The target is a periplasmic divalent cation tolerance protein from Gammaproteobacteria, and the binder is a helical minibinder of 77 residues.

Target sequence: MAMSVSPSPDTLQLVLCTCPQSEARDLAQSLVSQRLAACVNILPSVSSVYRWDEQVVAEDEALLIIKTCADQREALFTQLAELHPYAVPEIISLPAGSVWPGYQAWVRDETRPLP

Starting binder sequence: SDREEVERLERLAERLLVEAVVRNGGRLSLHDERQAARIAMEVGAHLPSESRRELIRRIKRAYRIARPLAARVRAAQ

Backbone model:
């Protein structure tokens, strides 16, 4: 919900990104080490099904579930796209609704830019 | 060396993209781009992280070369 109303800068964002399985750990580690994400869950094997050239095809990929704050989303998108091997990567942000307060605070703290 | 391997994998990605353009009559689909990238990154999975980041930059350069080639091939038909 980024296009019409600016969310609070602390709003927790869930960012979904698929990638080649070989790249998942490096992408996740880079985002966390740069404090663009507090945590990344890696689902190491997902099947992506889509239409290509009048056929339905399936590919095995990894799915990243990335947790960050709204004020880091633009920087996260930029860096994730830069690090991603695809020209047009699947990167989708969803604002969280209710979040356990301690977790929200932790995500905020882990995504503050370094001084 | 890791640099030589990165250069080899960049050339592999370029070749896969050019072959896709030719095979598809001047079209380069998102699937073709993803497949070239996936193959190169999988073959290079053993490389250190810095070399793999360089490979990503080179694959993206290959995309920028291949897309206008596809347009020129279509325009010539």
């Amino acid at each position: 919900m980024a296009m019409s109303v600016s969310p609070s800068p602390d709003t927790l964002q869930l960012v979904l990104c698929t990638c080649p399985q070989s790249e998942a750990r490096d992408l996740a580690q880079s985002l966390v080490s740069q404090r663009l994400a507090a945590c990344v869950n890696i689902l190491p094997s997902v099947s992506s099904v889509y239409r290509w050239d009048e056929q339905v095809v399936a590919e095995d990929e990894a799915l990243l579930i990335i947790k960050t704050c709204a004020d880091q989303r633009e920087a996260l998108f930029t860096q994730l796209a830069e690090l991603h091997p695809y020209a047009v990567p699947e990167i989708i942000s969803l604002p969280a609704g209710s979040v356990w307060p301690g977790y929200q605070a932790w995500v905020r703290d882990e995504t503050r830019p370094l001084p | 060396s890791d640099r030589e391997e990165v250069e080899r994998l960049e050339r592999l990605a370029e070749r896969l993209l050019v072959e896709a353009v030719v095979r598809n009559g001047g079209r380069l689909s998102l699937h073709d781009e993803r497949q070239a990238a996936r193959i190169a990154m999988e073959v290079g999975a053993h490389l250190p992280s810095e070399s793999r980041r360089e490979l990503i930059r080179r694959i993206k350069r290959a995309y920028r070369i291949a897309r206008p080639l596809a347009a020129r091939v279509r325009a010539a038909q």

The site centers on a target loop that runs from His84 through Pro85, Tyr86 and Ala87 to Val88. Around it are strands carrying Tyr50, Trp52 and Glu59, and helices carrying Glu23, Asp26 and Ala81. The starting binder meets this surface with its second and third helices. All structures and binding effects described here come from computation, and none has been observed experimentally. Each mutant is built on the working design, the best so far, and compared with it.

## Mutant 1: positions 37 and 42

The first mutant is p.Ala37Leu/p.Glu42Asn, both in the binder's second helix. Ala37 rests against target Pro85 and Tyr86, while Glu42 only grazes target Ser22. The pair is predicted to bind far more weakly, and the starting design stays. No reliable bound structure emerges. Leucine may be too large for the space over the loop, but its effect cannot be separated from that of Asn42.

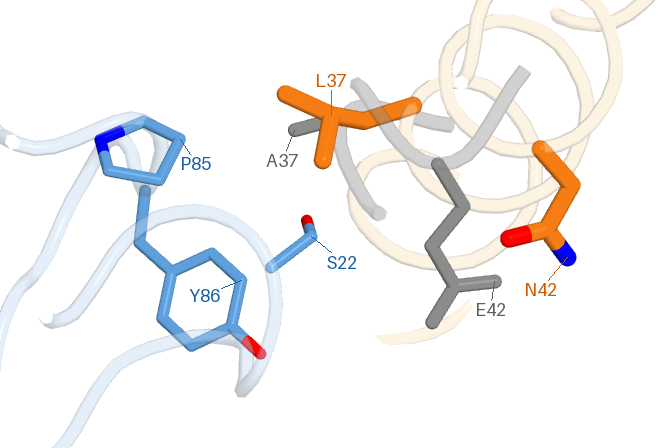
Substitutions p.Ala37Leu/p.Glu42Asn near target Ser22, Pro85 and Tyr86, with old side chains in gray, new ones in orange and target residues in blue. Throughout, dashed lines are the polar contacts of just the one model drawn; the description keeps to bonds found in a majority of the models.

## Mutant 2: position 38

Binder Arg38, in the second helix, forms a salt bridge with target Glu59 and a hydrogen bond with Tyr86. With p.Arg38Asp, computed binding goes down and the substitution is dropped. The mutant's placement is uncertain, but a short acid facing Glu59 would plausibly turn attraction into repulsion.

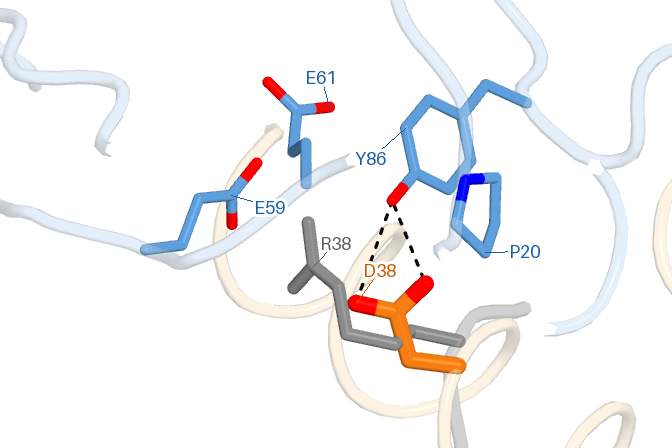
Substitution p.Arg38Asp with target Pro20, Glu59, Glu61 and Tyr86.

## Mutant 3: positions 31 and 39

In p.His31Met/p.Ile39Glu, the histidine being replaced hydrogen-bonds to target Tyr50 and leans on Trp52, whereas Ile39 has no lasting contact with the target. This mutant is a better predicted binder and becomes the working design.

Met31 lies against both aromatic rings, and Glu39 stays out of the interface. Nearby, binder Asp32 gains a hydrogen bond to Trp52, Gln35 gains one to Tyr50, and Glu33 settles against Ala87. Hydrogen bonds are lost from binder Arg34 to the Val88 backbone, Arg38 to Tyr86, and Lys60 to the Glu82 backbone. Flexible, nonpolar methionine may suit the aromatic patch, although this pair alone cannot assign the credit.

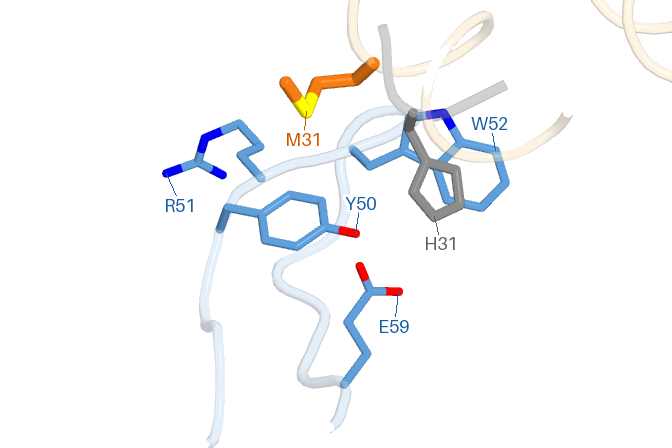
Substitution p.His31Met with target Tyr50, Arg51, Trp52 and Glu59.

## Mutant 4: position 30

Near the start of the second helix, binder Leu30 touches target Val88. Enlarging it with p.Leu30Trp reduces predicted binding, so leucine stays.

Tryptophan still meets Val88, and binder Glu33 and Lys60 pick up hydrogen bonds to the backbones of Ala87 and Glu82, respectively. However, binder Ala37, Met41 and Tyr63 all lose their contacts with Pro85. In this setting the large ring may shift the binder off the middle of the loop.

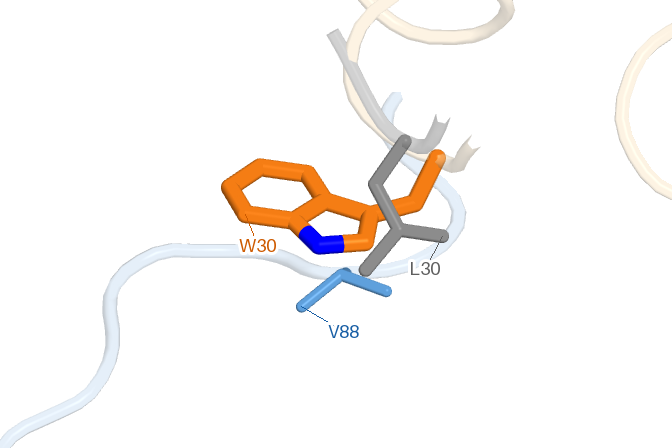
Substitution p.Leu30Trp beside target Val88.

## Mutant 5: position 34

The substitution p.Arg34Asn replaces a second-helix arginine that, in the working design, lies against target Tyr50 and Tyr86 and forms a salt bridge with Glu61. Predicted binding is improved, and Asn34 is carried forward.

The asparagine keeps the Tyr86 contact and hydrogen-bonds to the backbone of Ala87 and Val88. Binder Arg38 now also rests on Tyr86, and Tyr63 bonds to the Ala87 backbone. A short amide can both donate and accept hydrogen bonds with little loss of flexibility, which probably serves better here than the long arginine's salt bridge.

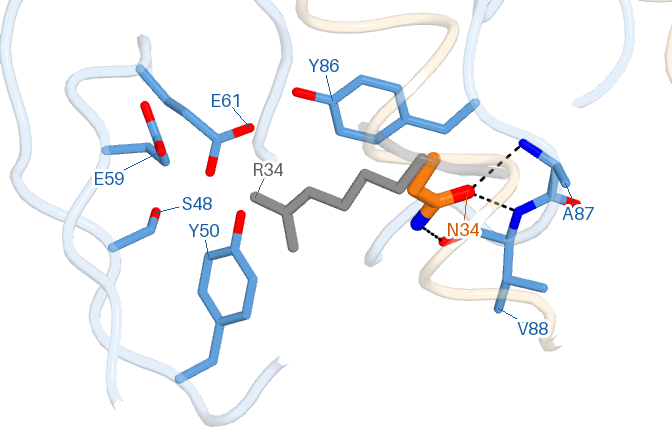
Substitution p.Arg34Asn with target Ser48, Tyr50, Glu59, Glu61, Tyr86, Ala87 and Val88.

## Mutant 6: positions 30 and 56

Binder Leu30 contacts target Val88, and Ile56, in the third helix, contacts Pro85. The mutant p.Leu30Ala/p.Ile56Leu is a much poorer predicted binder and is set aside.

Both new residues keep the same partners. Binder Met41 loses touch with Pro20, while Arg23 comes to lie against Asp53. Alanine offers Val88 less surface and leucine may fit Pro85 differently, but these modest contact changes do not show which substitution causes so large a loss.

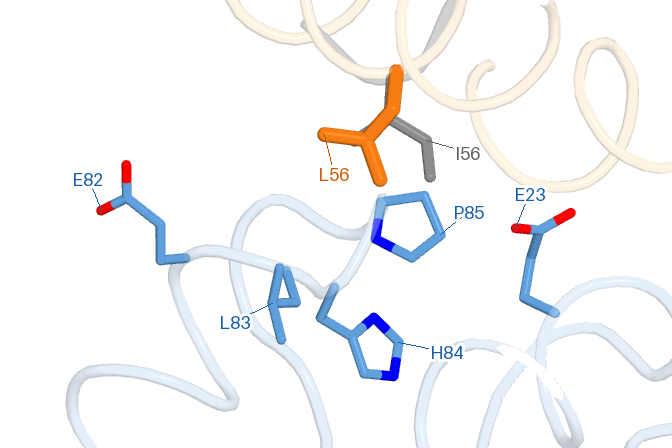
Substitution p.Ile56Leu with target Glu23, Glu82, Leu83, His84 and Pro85.

## Mutant 7: position 32

Binder Asp32 hydrogen-bonds to target Trp52, and p.Asp32Glu lengthens it while preserving its charge. Computed binding falls sharply, leaving the working design as it is. The mutant has no dependable bound arrangement. Reach may matter here, since an extra methylene could carry the carboxylate past the tryptophan's NH.

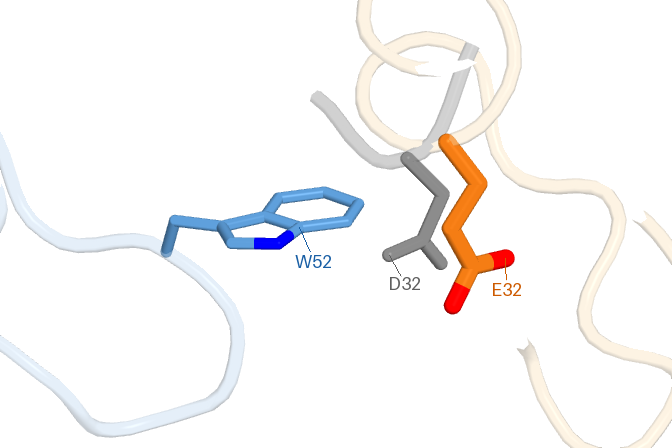
Substitution p.Asp32Glu beside target Trp52.

## Mutant 8: positions 49 and 67

Both substitutions of p.Ser49Asn/p.Arg67Glu fall in the third helix, where Ser49 hydrogen-bonds to target Asp26 and Arg67 just brushes Ala87. The mutant is far inferior by the score and is not kept.

Asn49 hardly reaches Asp26, and Glu67 makes no stable contact. Binder Arg52 also loses its salt bridge to Asp26, with Arg53 taking over. Disturbed pairing around Asp26 is one possible cause, and the charge reversal at position 67 is another.

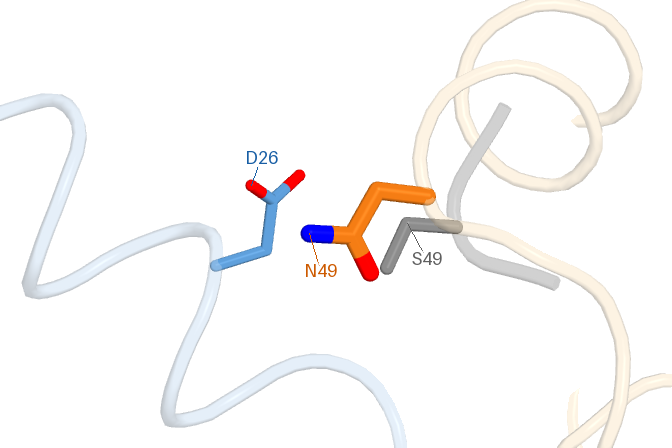
Substitution p.Ser49Asn beside target Asp26.

## Mutant 9: position 59

Binder Ile59, in the third helix, makes only glancing contact with target Pro85. Trimming it with p.Ile59Val gives a much poorer predicted binder, so isoleucine remains. The complex cannot be modeled with confidence, and so light a contact does not explain the loss. Ile59 may help support the binder's own helices.

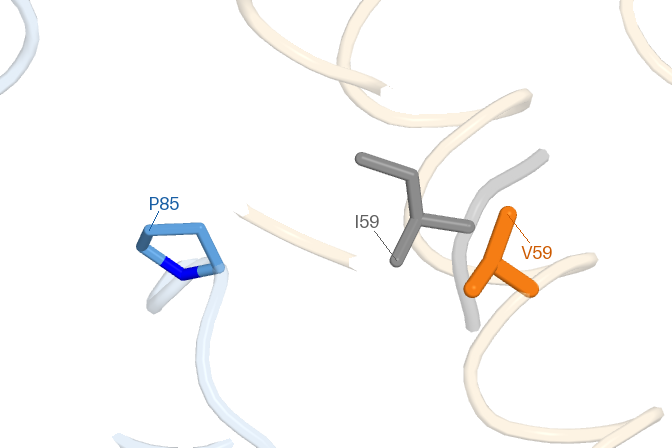
Substitution p.Ile59Val near target Pro85.

## Mutant 10: position 32

The substitution p.Asp32Tyr puts an aromatic ring in place of the binder's hydrogen-bonding partner for target Trp52. This mutant is predicted to bind more weakly, and Asp32 is retained.

Tyr32 lies against Trp52 without the hydrogen bond. Binder Tyr63 also loses its packing with Tyr86 and its bond to the Ala87 backbone. Together with the glutamate result, this suggests that the position calls for a short hydrogen-bond acceptor.

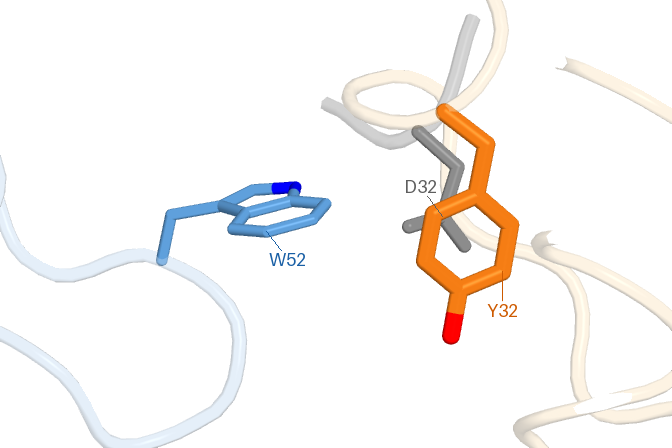
Substitution p.Asp32Tyr beside target Trp52.

## Mutant 11: position 60

From the third helix, binder Lys60 hydrogen-bonds to the backbone of target Ala81 and His84, where a target helix ends. Reversing its charge with p.Lys60Glu greatly reduces predicted binding, and the mutant is discarded. No trustworthy complex results. Backbone carbonyls at the end of a helix favor a positive donor, and glutamate would probably be repelled by them.

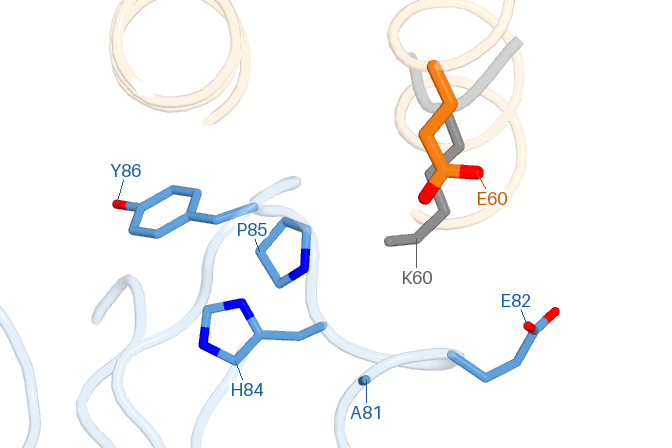
Substitution p.Lys60Glu with target Ala81, Glu82, His84, Pro85 and Tyr86.

## Mutant 12: position 31

Binder Met31 lies on target Tyr50 and Trp52, and p.Met31His restores the starting residue while leaving Glu39 in place. Computed binding goes down, so methionine stays.

Histidine touches both rings, and binder Lys60 gains a bond to the Tyr86 backbone. Lost are the binder's Gln35 hydrogen bond to Tyr50, its Arg23 salt bridge to Asp53 and its Met41 contact with Pro20. This reversal supports a contribution from methionine itself, perhaps because it lets neighboring residues seat properly.

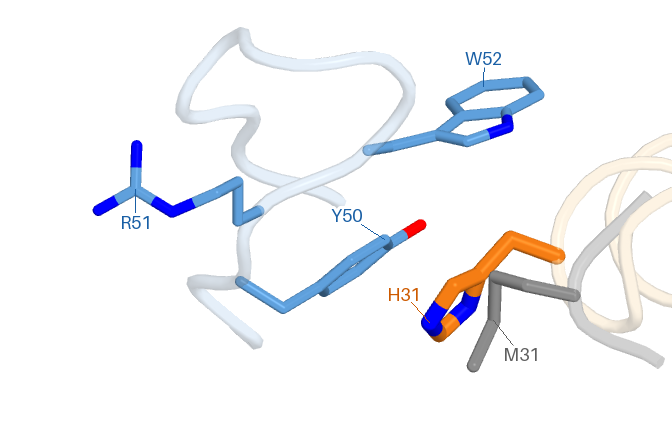
Substitution p.Met31His with target Tyr50, Arg51 and Trp52.

## Mutant 13: position 30

The substitution p.Leu30Trp returns, again replacing the binder leucine that touches target Val88, now in a working design that contains Asn34. The mutant is predicted to bind more tightly, and Trp30 is adopted.

Tryptophan rests on Val88, and this time the Pro85 contacts survive. The only sequence difference from mutant 4 is asparagine in place of arginine at position 34, one helical turn away. Asn34 may leave room for the ring, or hold the loop firmly enough that the extra nonpolar surface becomes useful.

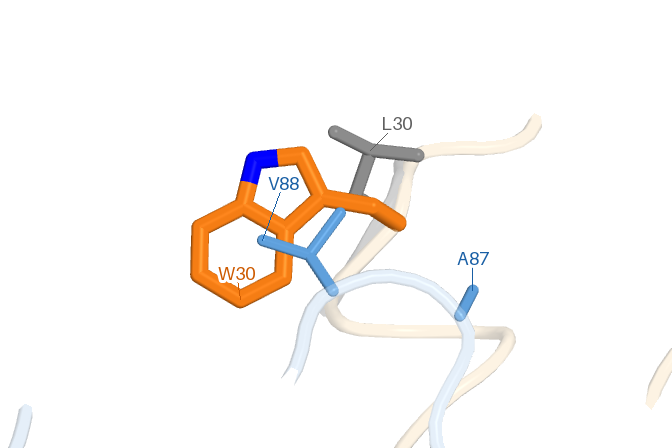
Substitution p.Leu30Trp with target Ala87 and Val88.

## Mutant 14: position 60

With p.Lys60Asn, a neutral amide replaces the binder lysine bonded to the backbone of target Ala81 and His84. Predicted binding is greatly reduced, and Lys60 stays. As with glutamate, the binder finds no convincing placement. Avoiding negative charge is apparently not enough, and the position probably needs lysine's reach, its positive charge or both.

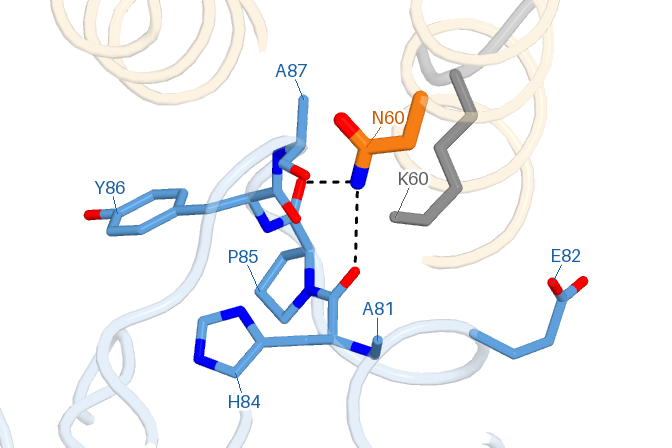
Substitution p.Lys60Asn with target Ala81, Glu82, His84, Pro85, Tyr86 and Ala87.

## Mutant 15: positions 23 and 33

Binder Arg23, in the first helix, forms a salt bridge with target Asp53, and Glu33, in the second, lies against Ala87. Changing both in p.Arg23Tyr/p.Glu33Asp yields a far poorer predicted binder, which is not carried forward.

Tyr23 scarcely touches Asp53, whereas Asp33 still meets Ala87. The missing salt bridge is the visible cost, though aspartate's weaker preference for helices could also contribute.

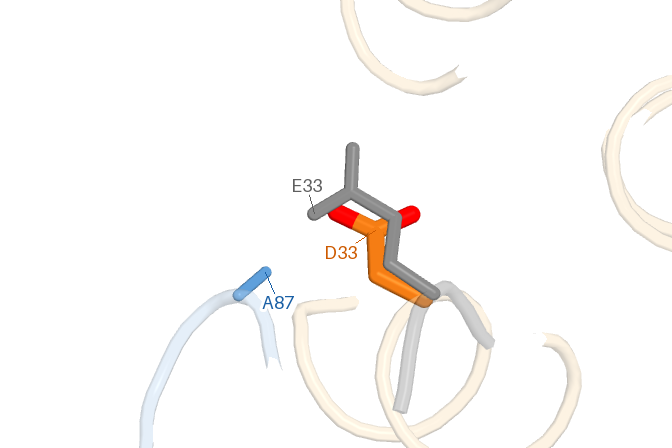
Substitution p.Glu33Asp beside target Ala87.

## Mutant 16: position 38

Binder Arg38 now lies along target Glu59 and Tyr86 and keeps its salt bridge to Glu59. The mutant p.Arg38Asn is inferior by the score, so arginine remains.

Asn38 touches Tyr86 and hydrogen-bonds to it, but no longer reaches Glu59. Since both aspartate and asparagine lower predicted binding, the long, positive side chain paired with Glu59 is likely what matters.

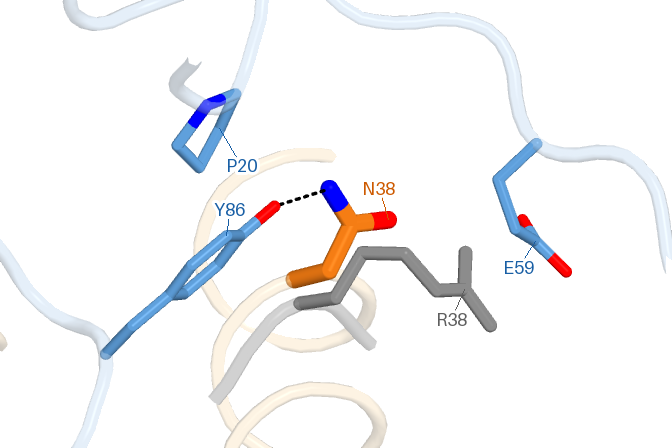
Substitution p.Arg38Asn with target Pro20, Glu59 and Tyr86.

## Mutant 17: position 41

Binder Met41, in the second helix, nestles among target Pro20, Glu23 and Pro85. After p.Met41Arg, computed binding drops steeply, and the working design stands. No bound structure can be assigned reliably. Although Glu23 offers an opposite charge, the space between the prolines probably suits a nonpolar chain better than a bulky charged group.

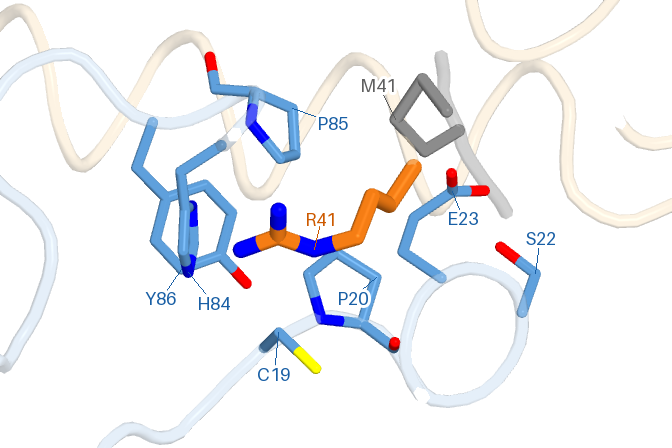
Substitution p.Met41Arg, laid onto the earlier design's pose, with target Cys19, Pro20, Ser22, Glu23, His84, Pro85 and Tyr86.

## The resulting design

The best design overall is mutant 13, which differs from the start by p.Leu30Trp/p.His31Met/p.Arg34Asn/p.Ile39Glu. It is a far better predicted binder than the starting design, and its interface is modeled with confidence.

Final binder sequence: SDREEVERLERLAERLLVEAVVRNGGRLSWMDENQAAREAMEVGAHLPSESRRELIRRIKRAYRIARPLAARVRAAQ

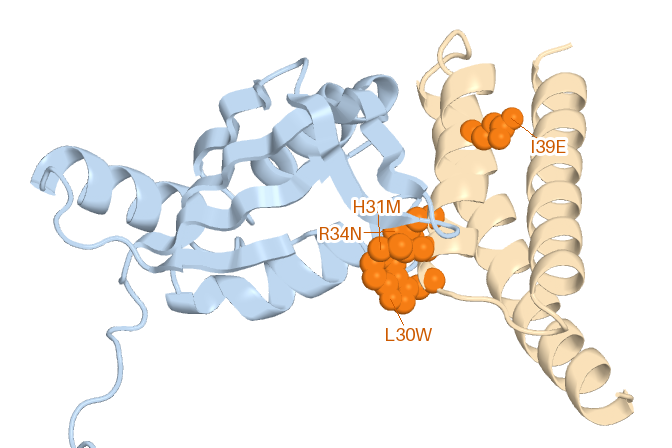
The whole final complex, with the target in pale blue, the binder in pale orange and side chains that differ from the start as orange spheres.

## What the target wants

The predictions favor a binder that combines nonpolar packing on the target's Pro85 to Val88 loop with hydrogen bonds to its backbone. Binder Asn34 supplies a short amide, and Lys60 a long positive donor to Ala81 and His84. Binder Ala37, Met41, Ile56 and Tyr63 cover Pro85 and its neighbors. Tryptophan at position 30 is favored over Val88 when accompanied by Asn34, but not by Arg34.

At target Trp52 and Tyr50, the favored arrangement is a flexible, nonpolar Met31 beside a short acceptor, Asp32, with Gln35 bonding to the tyrosine. The target's acids are met by binder Arg38 at Glu59, Arg23 at Asp53, Arg52 at Glu23 and Asp26, and Ser49 at Asp26. Of these, only Arg38 is tested on its own.

The predictions argue against short or acidic residues at binder positions 38 and 60, larger ones at 32, arginine at 41, and trimming Ile59. Substitutions at 23, 33, 37, 42, 49, 56 and 67 lower predicted binding only as members of pairs, so their individual effects remain unresolved.